Fitting a nanobody to a rhodanese domain

How do you grip a surface where small nonpolar side chains sit among histidines, amides and charges of both signs? Covering the nonpolar groups pays, but polar groups stripped of water need new partners. That is the problem posed by our target, a rhodanese domain-containing protein from Geobacteraceae. None of these binders has been made or tested, so every structure and outcome is a computed prediction.

Here is the target: MKYVSALLIILTPSFLSAGQIPTVCHNELASWIKANKKLSIVDIQNAEGFRAHNYDHSLAAGNDPARLKKIAARLRSTKGRVIVVSATGGNDAVHAAESLERGGVQHSRILVLEGGMEAAAKNAACECCKPAQSGKTE

And here is the starting nanobody: EVQLVESGGGLVQPGGSLRLSCVGSGRTFSTYSVGWYRQAPGQEPEFLARINTRGNTYYADSVKGRFTISRDLAKSTVYLQMDYLKPEDTAVYYCNANNLLLSQTAWGQGTQVTVSS

Modelled complex:
């Protein structure tokens, strides 16, 4: 008795949009550190920015793709969130986060520090600290 | 909130030395990363040195080997020892303290250093 079941393979797009990199506010990151939550901080600031402000135990990648690749390999085997910090939290931080993901760090672990180290060091307001706006259109 | 007071500036001849002090108020000063900056008129502030909460030190290349940052936690004080001073070291020197976990930062009002023959 031969049954060949043609199973319809539902191809789900690999693009699943978890590809957007969410942000975290410096106040929330500070609370996670104070609570001793498992996390790693990847710092992509240049040497001047890093010397001016850095989180303890952060992994200094700078603007170095090879160092970022080594950091990704190291972080694949760890637990907890991976926070990418840059000077301002702009496109450089997003690109570094994407590089970590390509290096095997799970997307769901990766966040970018909103406003970067400059906002954190001066305690600037950030969107994560504001109430969600409901239904407002202008 | 921490407050900072710099002292130890003054007039010194080229090749001389000065020791700047940054005294912090508050019982949590040891949890701050403290750095020194200088600013000459019309210039952007220049980073010089930093000592973090674990005692690690960082220096700008322009002052490495001539300036030494240190701290005395019992006195809530961070020092900048400046040796072999040059006329181009003339500036207002500021200390800065930040604590990213408390979301606090502070600057002192500055102390003038003048290196002149």
């Amino acid at each position: 008795m031969k049954y060949v079941s043609a199973l319809l393979i539902i191809l789900t797009p690999s693009f699943l949009s978890a590809g957007q990199i969410p942000t975290v506010c410096h106040n929330e990151l500070a609370s996670w550190i104070k609570a001793n939550k498992k996390l790693s901080i990847v710092d992509i600031q240049n040497a001047e920015g890093f010397r001016a402000h850095n989180y303890d135990h952060s992994l200094a990648a700078g603007n170095d793709p090879a160092r970022l690749k080594k950091i990704a390999a190291r972080l694949r085997s760890t637990k907890g969130r991976v926070i990418v910090v840059s000077a301002t939290g702009g496109n450089d931080a997003v690109h570094a986060a994407e590089s970590l993901e390509r290096g095997g760090v799970q997307h769901s672990r990766i966040l970018v520090l909103e406003g970067g180290m400059e906002a954190a060091a001066k305690n600037a307001a950030c969107e994560c600290c504001k109430p969600a706006q409901s239904g407002k259109t202008e | 909130e921490v407050q900072l007071v710099e002292s130890g500036g003054g007039l010194v001849q080229p090749g001389g030395s000065l020791r700047l002090s940054c005294v912090g108020s508050g019982r949590t000063f040891s949890t701050y990363s403290v750095g020194w900056y200088r600013q000459a008129p019309g210039q952007e502030p220049e980073f010089l040195a930093r000592i973090n909460t674990r005692g690690n030190t960082y220096y700008a290349d322009s002052v490495k080997g001539r300036f030494t940052i240190s701290r005395d936690l019992a006195k809530s004080t961070v020092y900048l020892q400046m040796d072999y001073l040059k006329p181009e070291d003339t500036a207002v020197y500021y200390c800065n303290a930040n604590n990213l976990l408390l979301s606090q930062t502070a600057w002192g009002q500055g102390t003038q250093v003048t290196v002149s023959s």

Numbering runs sequentially along each chain and follows no antibody scheme. At the start, the binder's CDR2 and framework Phe47 face the target's stretch from Arg51 to His57. In CDR3, Leu100 lies against target Asn54, Tyr55, Ala120 and Ala121, Leu101 meets Ala30, Ile33 and Lys34, and Ser103 reaches Asn27 and Asn123. Mutations always refer to the binder, and each design is built on the current lead and compared with it.

1. We begin with Q104E, in CDR3, a predicted improvement on the starting design. The glutamine has no stable contact, and the glutamate only grazes target Ala121. Nearby, binder Thr105 gains a hydrogen bond to the Ala121 backbone, and binder Leu101 settles against target Lys34. The benefit may therefore come through the loop's placement. We keep Glu104.

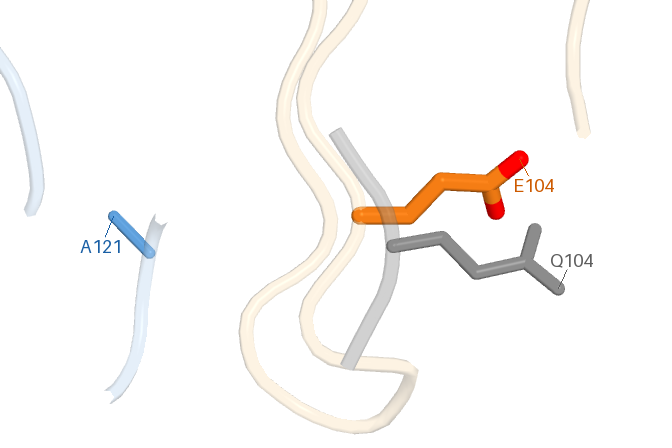
Q104E near target Ala121, with the old side chain gray, the new one orange and target residues blue. In every panel, a dashed line is a polar contact in that particular model; only those that persist from model to model count as bonds in the text.

2. It seems from the prediction that S103N, next door, is unfavorable to binding. In the current lead, the serine hydrogen-bonds to target His26 and rests against Asn123. With asparagine, the complex cannot be placed reliably, so we have no new contacts to explain the loss. Serine stays.

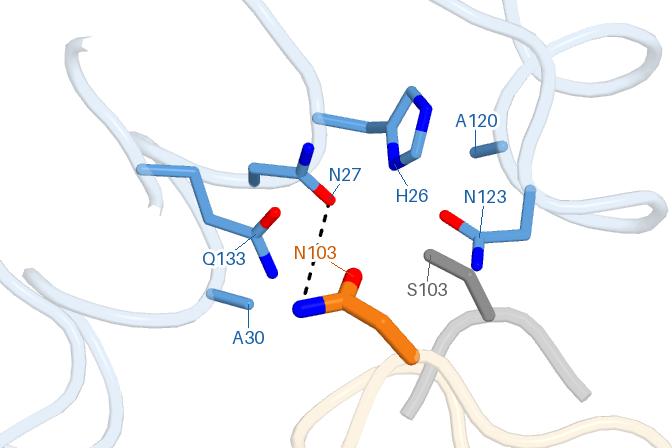
S103N among target His26, Asn27, Ala30 and Asn123.

3. With N98V, at the start of CDR3, the binder is expected to hold the target more tightly. Yet the asparagine hydrogen-bonds to the backbone of target Ala52, and the valine makes no lasting contact. The contacts don't explain the gain, though valine might favor a useful loop shape. Val98 goes forward.

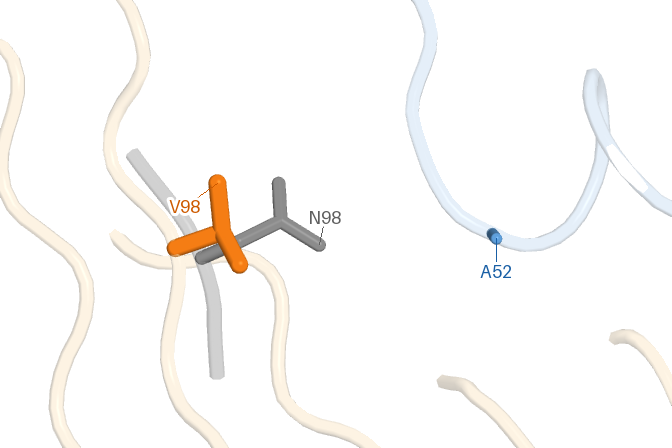
N98V beside target Ala52.

4. With L100Y applied, modelled binding is reduced. The leucine lies against target Asn54, Tyr55, Ala120 and Ala121. Tyrosine keeps most of that, trades Asn54 for Met117 and hydrogen-bonds to His53, while new contacts appear elsewhere, including one from binder Tyr37 to His53. Added contacts need not mean a better fit, and perhaps the ring forces an awkward adjustment. We retain leucine.

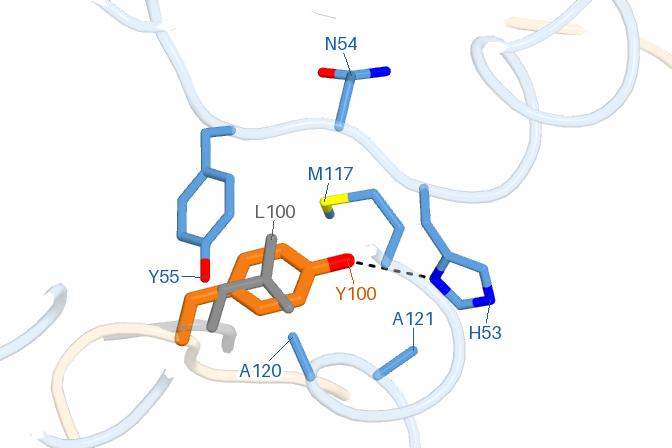
L100Y with target His53, Asn54, Tyr55, Met117, Ala120 and Ala121.

5. Predicted binding deteriorates after L101V. The leucine covers target Ala30 and Ile33, and its backbone hydrogen-bonds to Lys34. Valine touches Ile33 and Lys34 but loses Ala30 and the hydrogen bond. In this setting, the shorter side chain probably fits the helix less well, and the current lead stands.

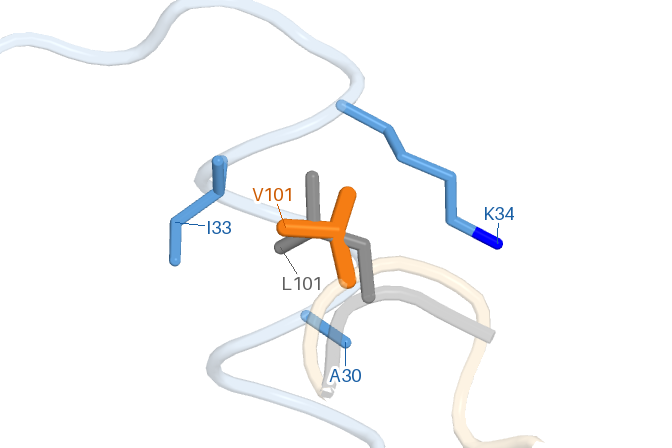
L101V against target Ala30, Ile33 and Lys34.

6. With R50K in CDR2, the binder plausibly binds worse, by the computation. The arginine rests on target Ala52 and hydrogen-bonds to its backbone, whereas the lysine variant yields no trustworthy arrangement. Both are positive, so arginine's reach and flat, hydrogen-bonding tip may matter beyond charge. Arg50 remains.

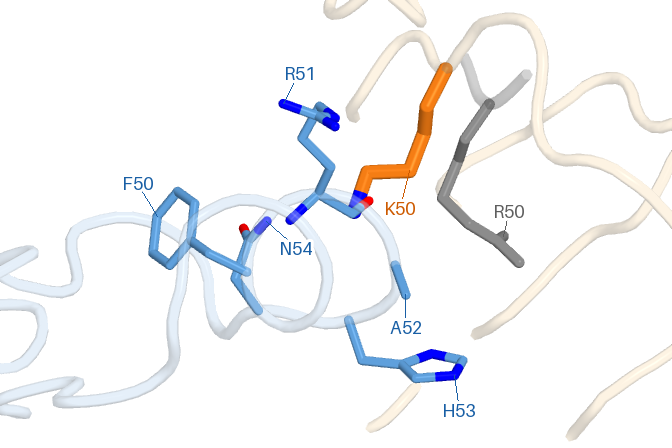
R50K near target Arg51 and Ala52.

7. The pair Y58F/L101S is a large predicted regression from the current lead. It removes the hydroxyl from the CDR2 tyrosine that leans on target Arg51, and strips away the nonpolar bulk covering Ala30 and Ile33. The resulting complex is too uncertain to read. Losing leucine is a reasonable suspect, but we cannot divide the blame, and neither mutation is kept.

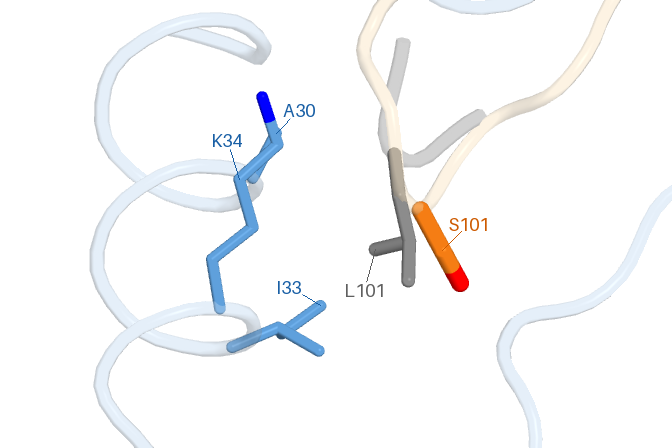
L101S beside target Ala30, Ile33 and Lys34.

8. T105W, in CDR3, appears strongly unfavorable to modelled binding. The threonine hydrogen-bonds to the backbone of target Ala121, and with tryptophan no dependable binding mode emerges. A rigid double ring may simply be too large so close to the target's main chain. We stay with threonine.

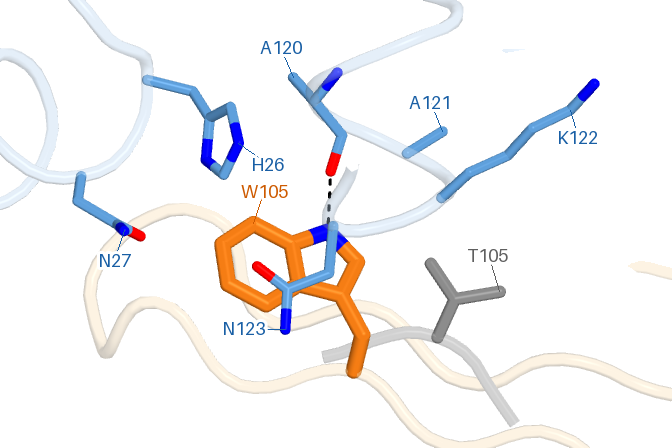
T105W near target Ala120, Ala121 and Asn123.

9. Once L101H is introduced, the binder is predicted to bind more loosely. Histidine keeps target Ile33 but gives up leucine's contact with Ala30 and the backbone bond to Lys34. Gains elsewhere, including a salt bridge from binder Asp61 to target Arg51, do not compensate. A polar ring probably suits this nonpolar patch poorly, so leucine stays.

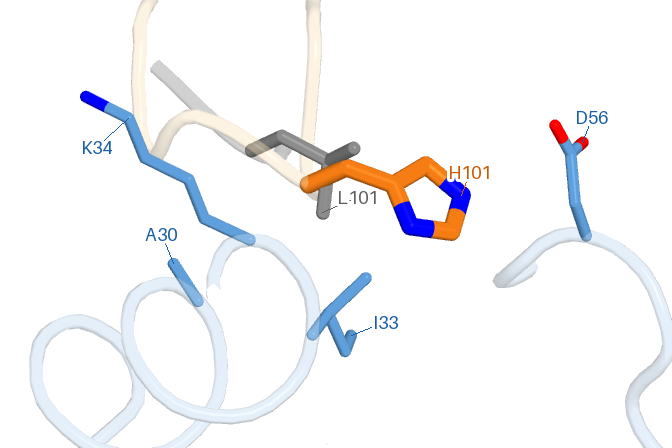
L101H with target Ala30, Ile33 and Lys34.

10. With R54E/V98N/S103F applied, computed binding is roughly maintained. In CDR2, Arg54 touches target Asp56; the glutamate adds hydrogen bonds to His57 and its backbone, but brings like charges together at Asp56. The restored Asn98 meets target His53. Phe103 exchanges serine's hydrogen bond to target Asn27 for broad contact with His26, Asn27, Ala30 and Asn123. Gains and losses may cancel, and the current lead is unchanged.

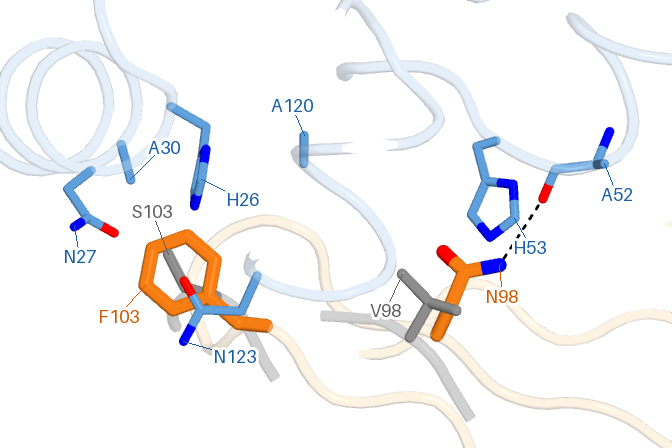
S103F and V98N with target His26, Asn27, Ala30, His53 and Asn123.

11. Predicted binding improves after R54E/S103F/T105E. Glu54 and Phe103 make the same contacts as in the previous design, while position 105 switches from the backbone of target Ala121 to a hydrogen bond with His53. Binder Arg50 slips off target Ala52, and binder Leu100 off Ala120. This design differs from the previous one in both Val98 and Glu105, so no single mutation earns the credit. All three go forward.

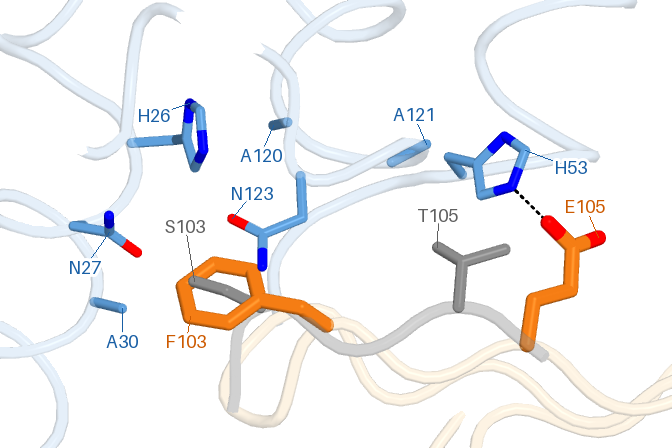
S103F and T105E with target His26, Asn27, Ala30, His53, Ala121 and Asn123.

12. With Y58D in place, the model suggests better binding. The tyrosine lies against target Phe50 and Arg51, and the aspartate replaces this with a salt bridge to Arg51. That charge pairing apparently outweighs the lost ring contacts and some loosening around binder Glu54 and Leu100. Asp58 joins the current lead.

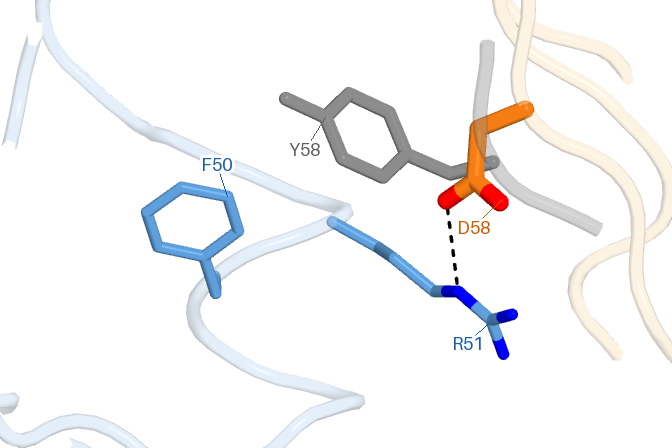
Y58D beside target Phe50 and Arg51.

13. R50W is a steep step down from the current lead in predicted binding. The arginine now hydrogen-bonds to the backbone of target Arg51, and the tryptophan variant cannot be positioned with any assurance. Neither lysine's charge nor tryptophan's bulk stands in for arginine, which suggests a specific need for its shape and hydrogen bonding. We keep it.

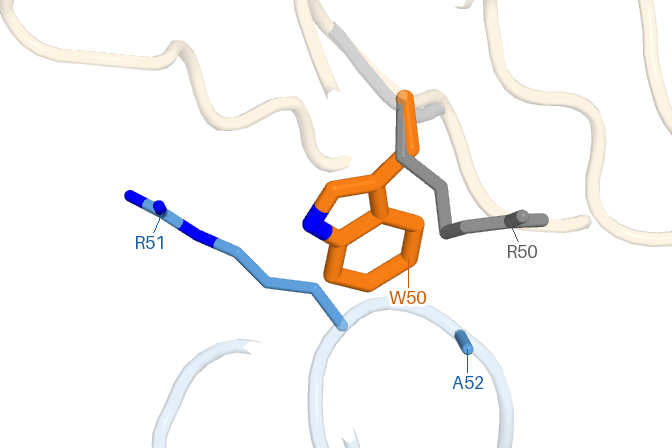
R50W, laid onto the earlier design's pose, near target Arg51 and Ala52.

14. L101V, placed in this newer lead, seems inconsequential for predicted binding. Leucine here touches target Ala30, Ile33, Lys34 and Tyr55, while valine keeps only Ile33. Meanwhile, binder Thr53 gains contact with target Asp56, and binder Leu100 with Met117. Those gains may offset the loss, so valine's cost evidently depends on the surrounding design. Leucine is retained.

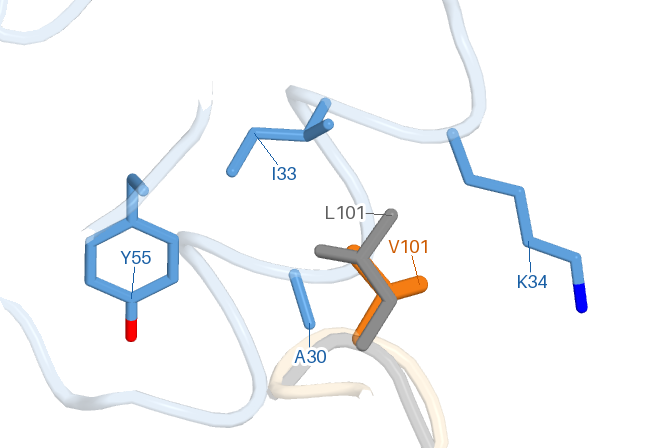
L101V with target Ala30, Ile33, Lys34 and Tyr55.

15. The E105S variant is expected to bind more loosely. The glutamate touches and hydrogen-bonds to target His53, whereas serine turns to Ala121, bonding backbone to backbone. Binder Leu100 gains Met117 and Ala120, but Val98 loses His53 and Leu101 loses Tyr55. This single mutation supports the idea that reaching His53 from here is valuable, and Glu105 stays.

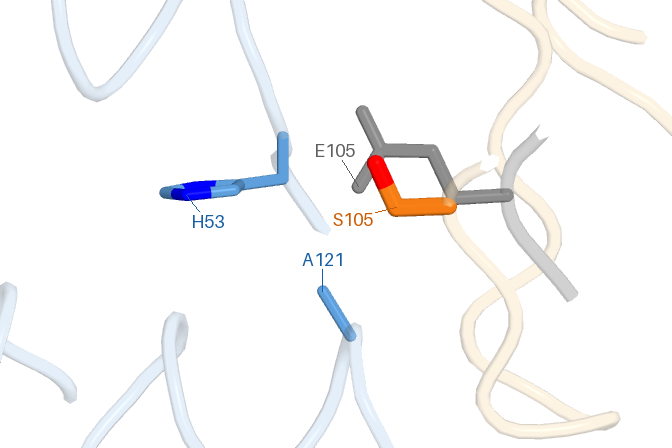
E105S with target His53 and Ala121.

16. With Y59W/E105G applied, computed binding is sharply reduced. Tyr59, in CDR2, bonds to target Arg51 through its backbone, and Glu105 engages His53. No credible complex is found for the variant. Glycine cannot reach His53 and may make the loop floppier, but the tryptophan could also contribute. Both are discarded.

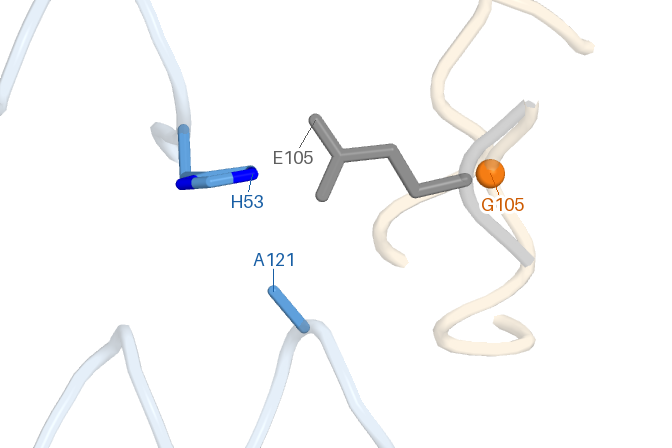
E105G, laid onto the earlier design's pose, near target His53 and Ala121.

17. Modelled binding falls a long way after L101H/F103L. These CDR3 positions together cover the target helix from His26 to Lys34, and with both mutated the binder's placement becomes uncertain. Histidine has already hurt by itself in an earlier lead, so we cannot tell what losing the phenyl ring costs. The current lead holds.

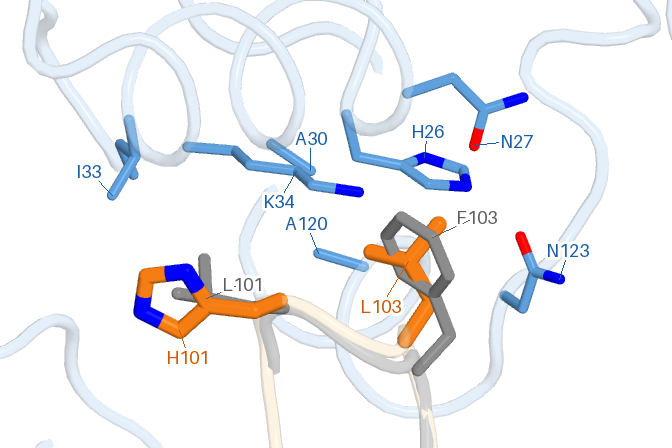
F103L and L101H along target His26, Asn27, Ala30, Ile33 and Lys34.

18. With N56S/D58Y in CDR2, the binder is predicted to bind better. Neither asparagine nor serine at 56 holds a stable contact, and Tyr58 trades the salt bridge to target Arg51 for contact with Phe50. Binder Asn52 gains a hydrogen bond to target Asn54, and Leu100 gains Met117. Binder Glu54 regains contact with target Asp56 but loses a bond to His57. Only Ser56 separates this from design 11, so the serine appears helpful alongside Tyr58, perhaps by reshaping the loop. We keep both mutations.

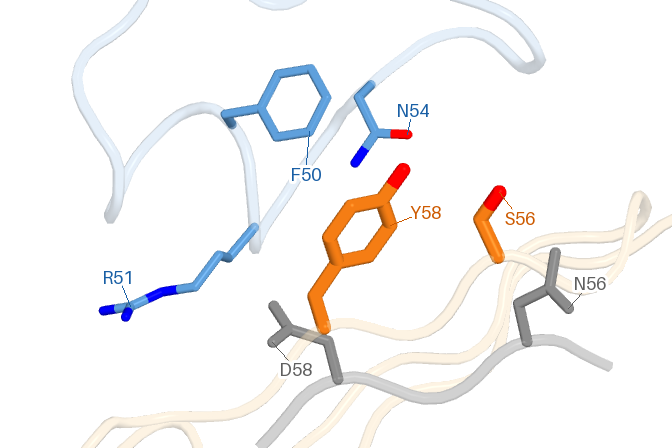
D58Y and N56S near target Phe50, Arg51 and Asn54.

That last design is the best overall. It carries R54E/N56S/N98V/S103F/Q104E/T105E, has a confidently modelled interface, and is predicted to bind far better than the start.

Its sequence is: EVQLVESGGGLVQPGGSLRLSCVGSGRTFSTYSVGWYRQAPGQEPEFLARINTEGSTYYADSVKGRFTISRDLAKSTVYLQMDYLKPEDTAVYYCNAVNLLLFEEAWGQGTQVTVSS

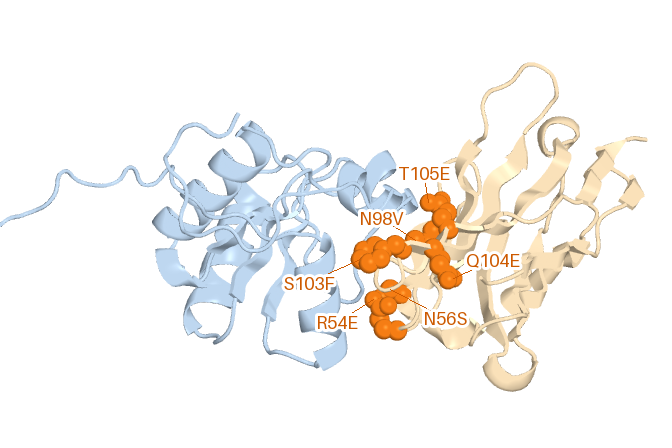
The final complex, with the target pale blue, the binder pale orange and side chains that differ from the start shown as orange spheres.

So what does this target want? In CDR3, the predictions favor leucine at 100, against target Tyr55, Met117 and Ala121, and an aliphatic side chain at 101, preferably leucine, over Ala30 and Ile33. They favor glutamate at 105, long enough to hydrogen-bond to target His53. In CDR2, they favor arginine at 50, bonding to the target backbone, while position 58 can use either aspartate against target Arg51 or tyrosine against Phe50.

Binder Phe103, over target His26 and Asn27, and binder Glu54, beside His57, belong to the best combination, though neither is tested alone. Ser56, Val98 and Glu104 help despite little or no direct contact when introduced. The predictions argue against tyrosine at 100, histidine at 101, asparagine at 103, tryptophan or serine at 105, and lysine or tryptophan at 50. Above all, they favor side chains that fit their patch, since extra contacts alone do not reliably improve a design.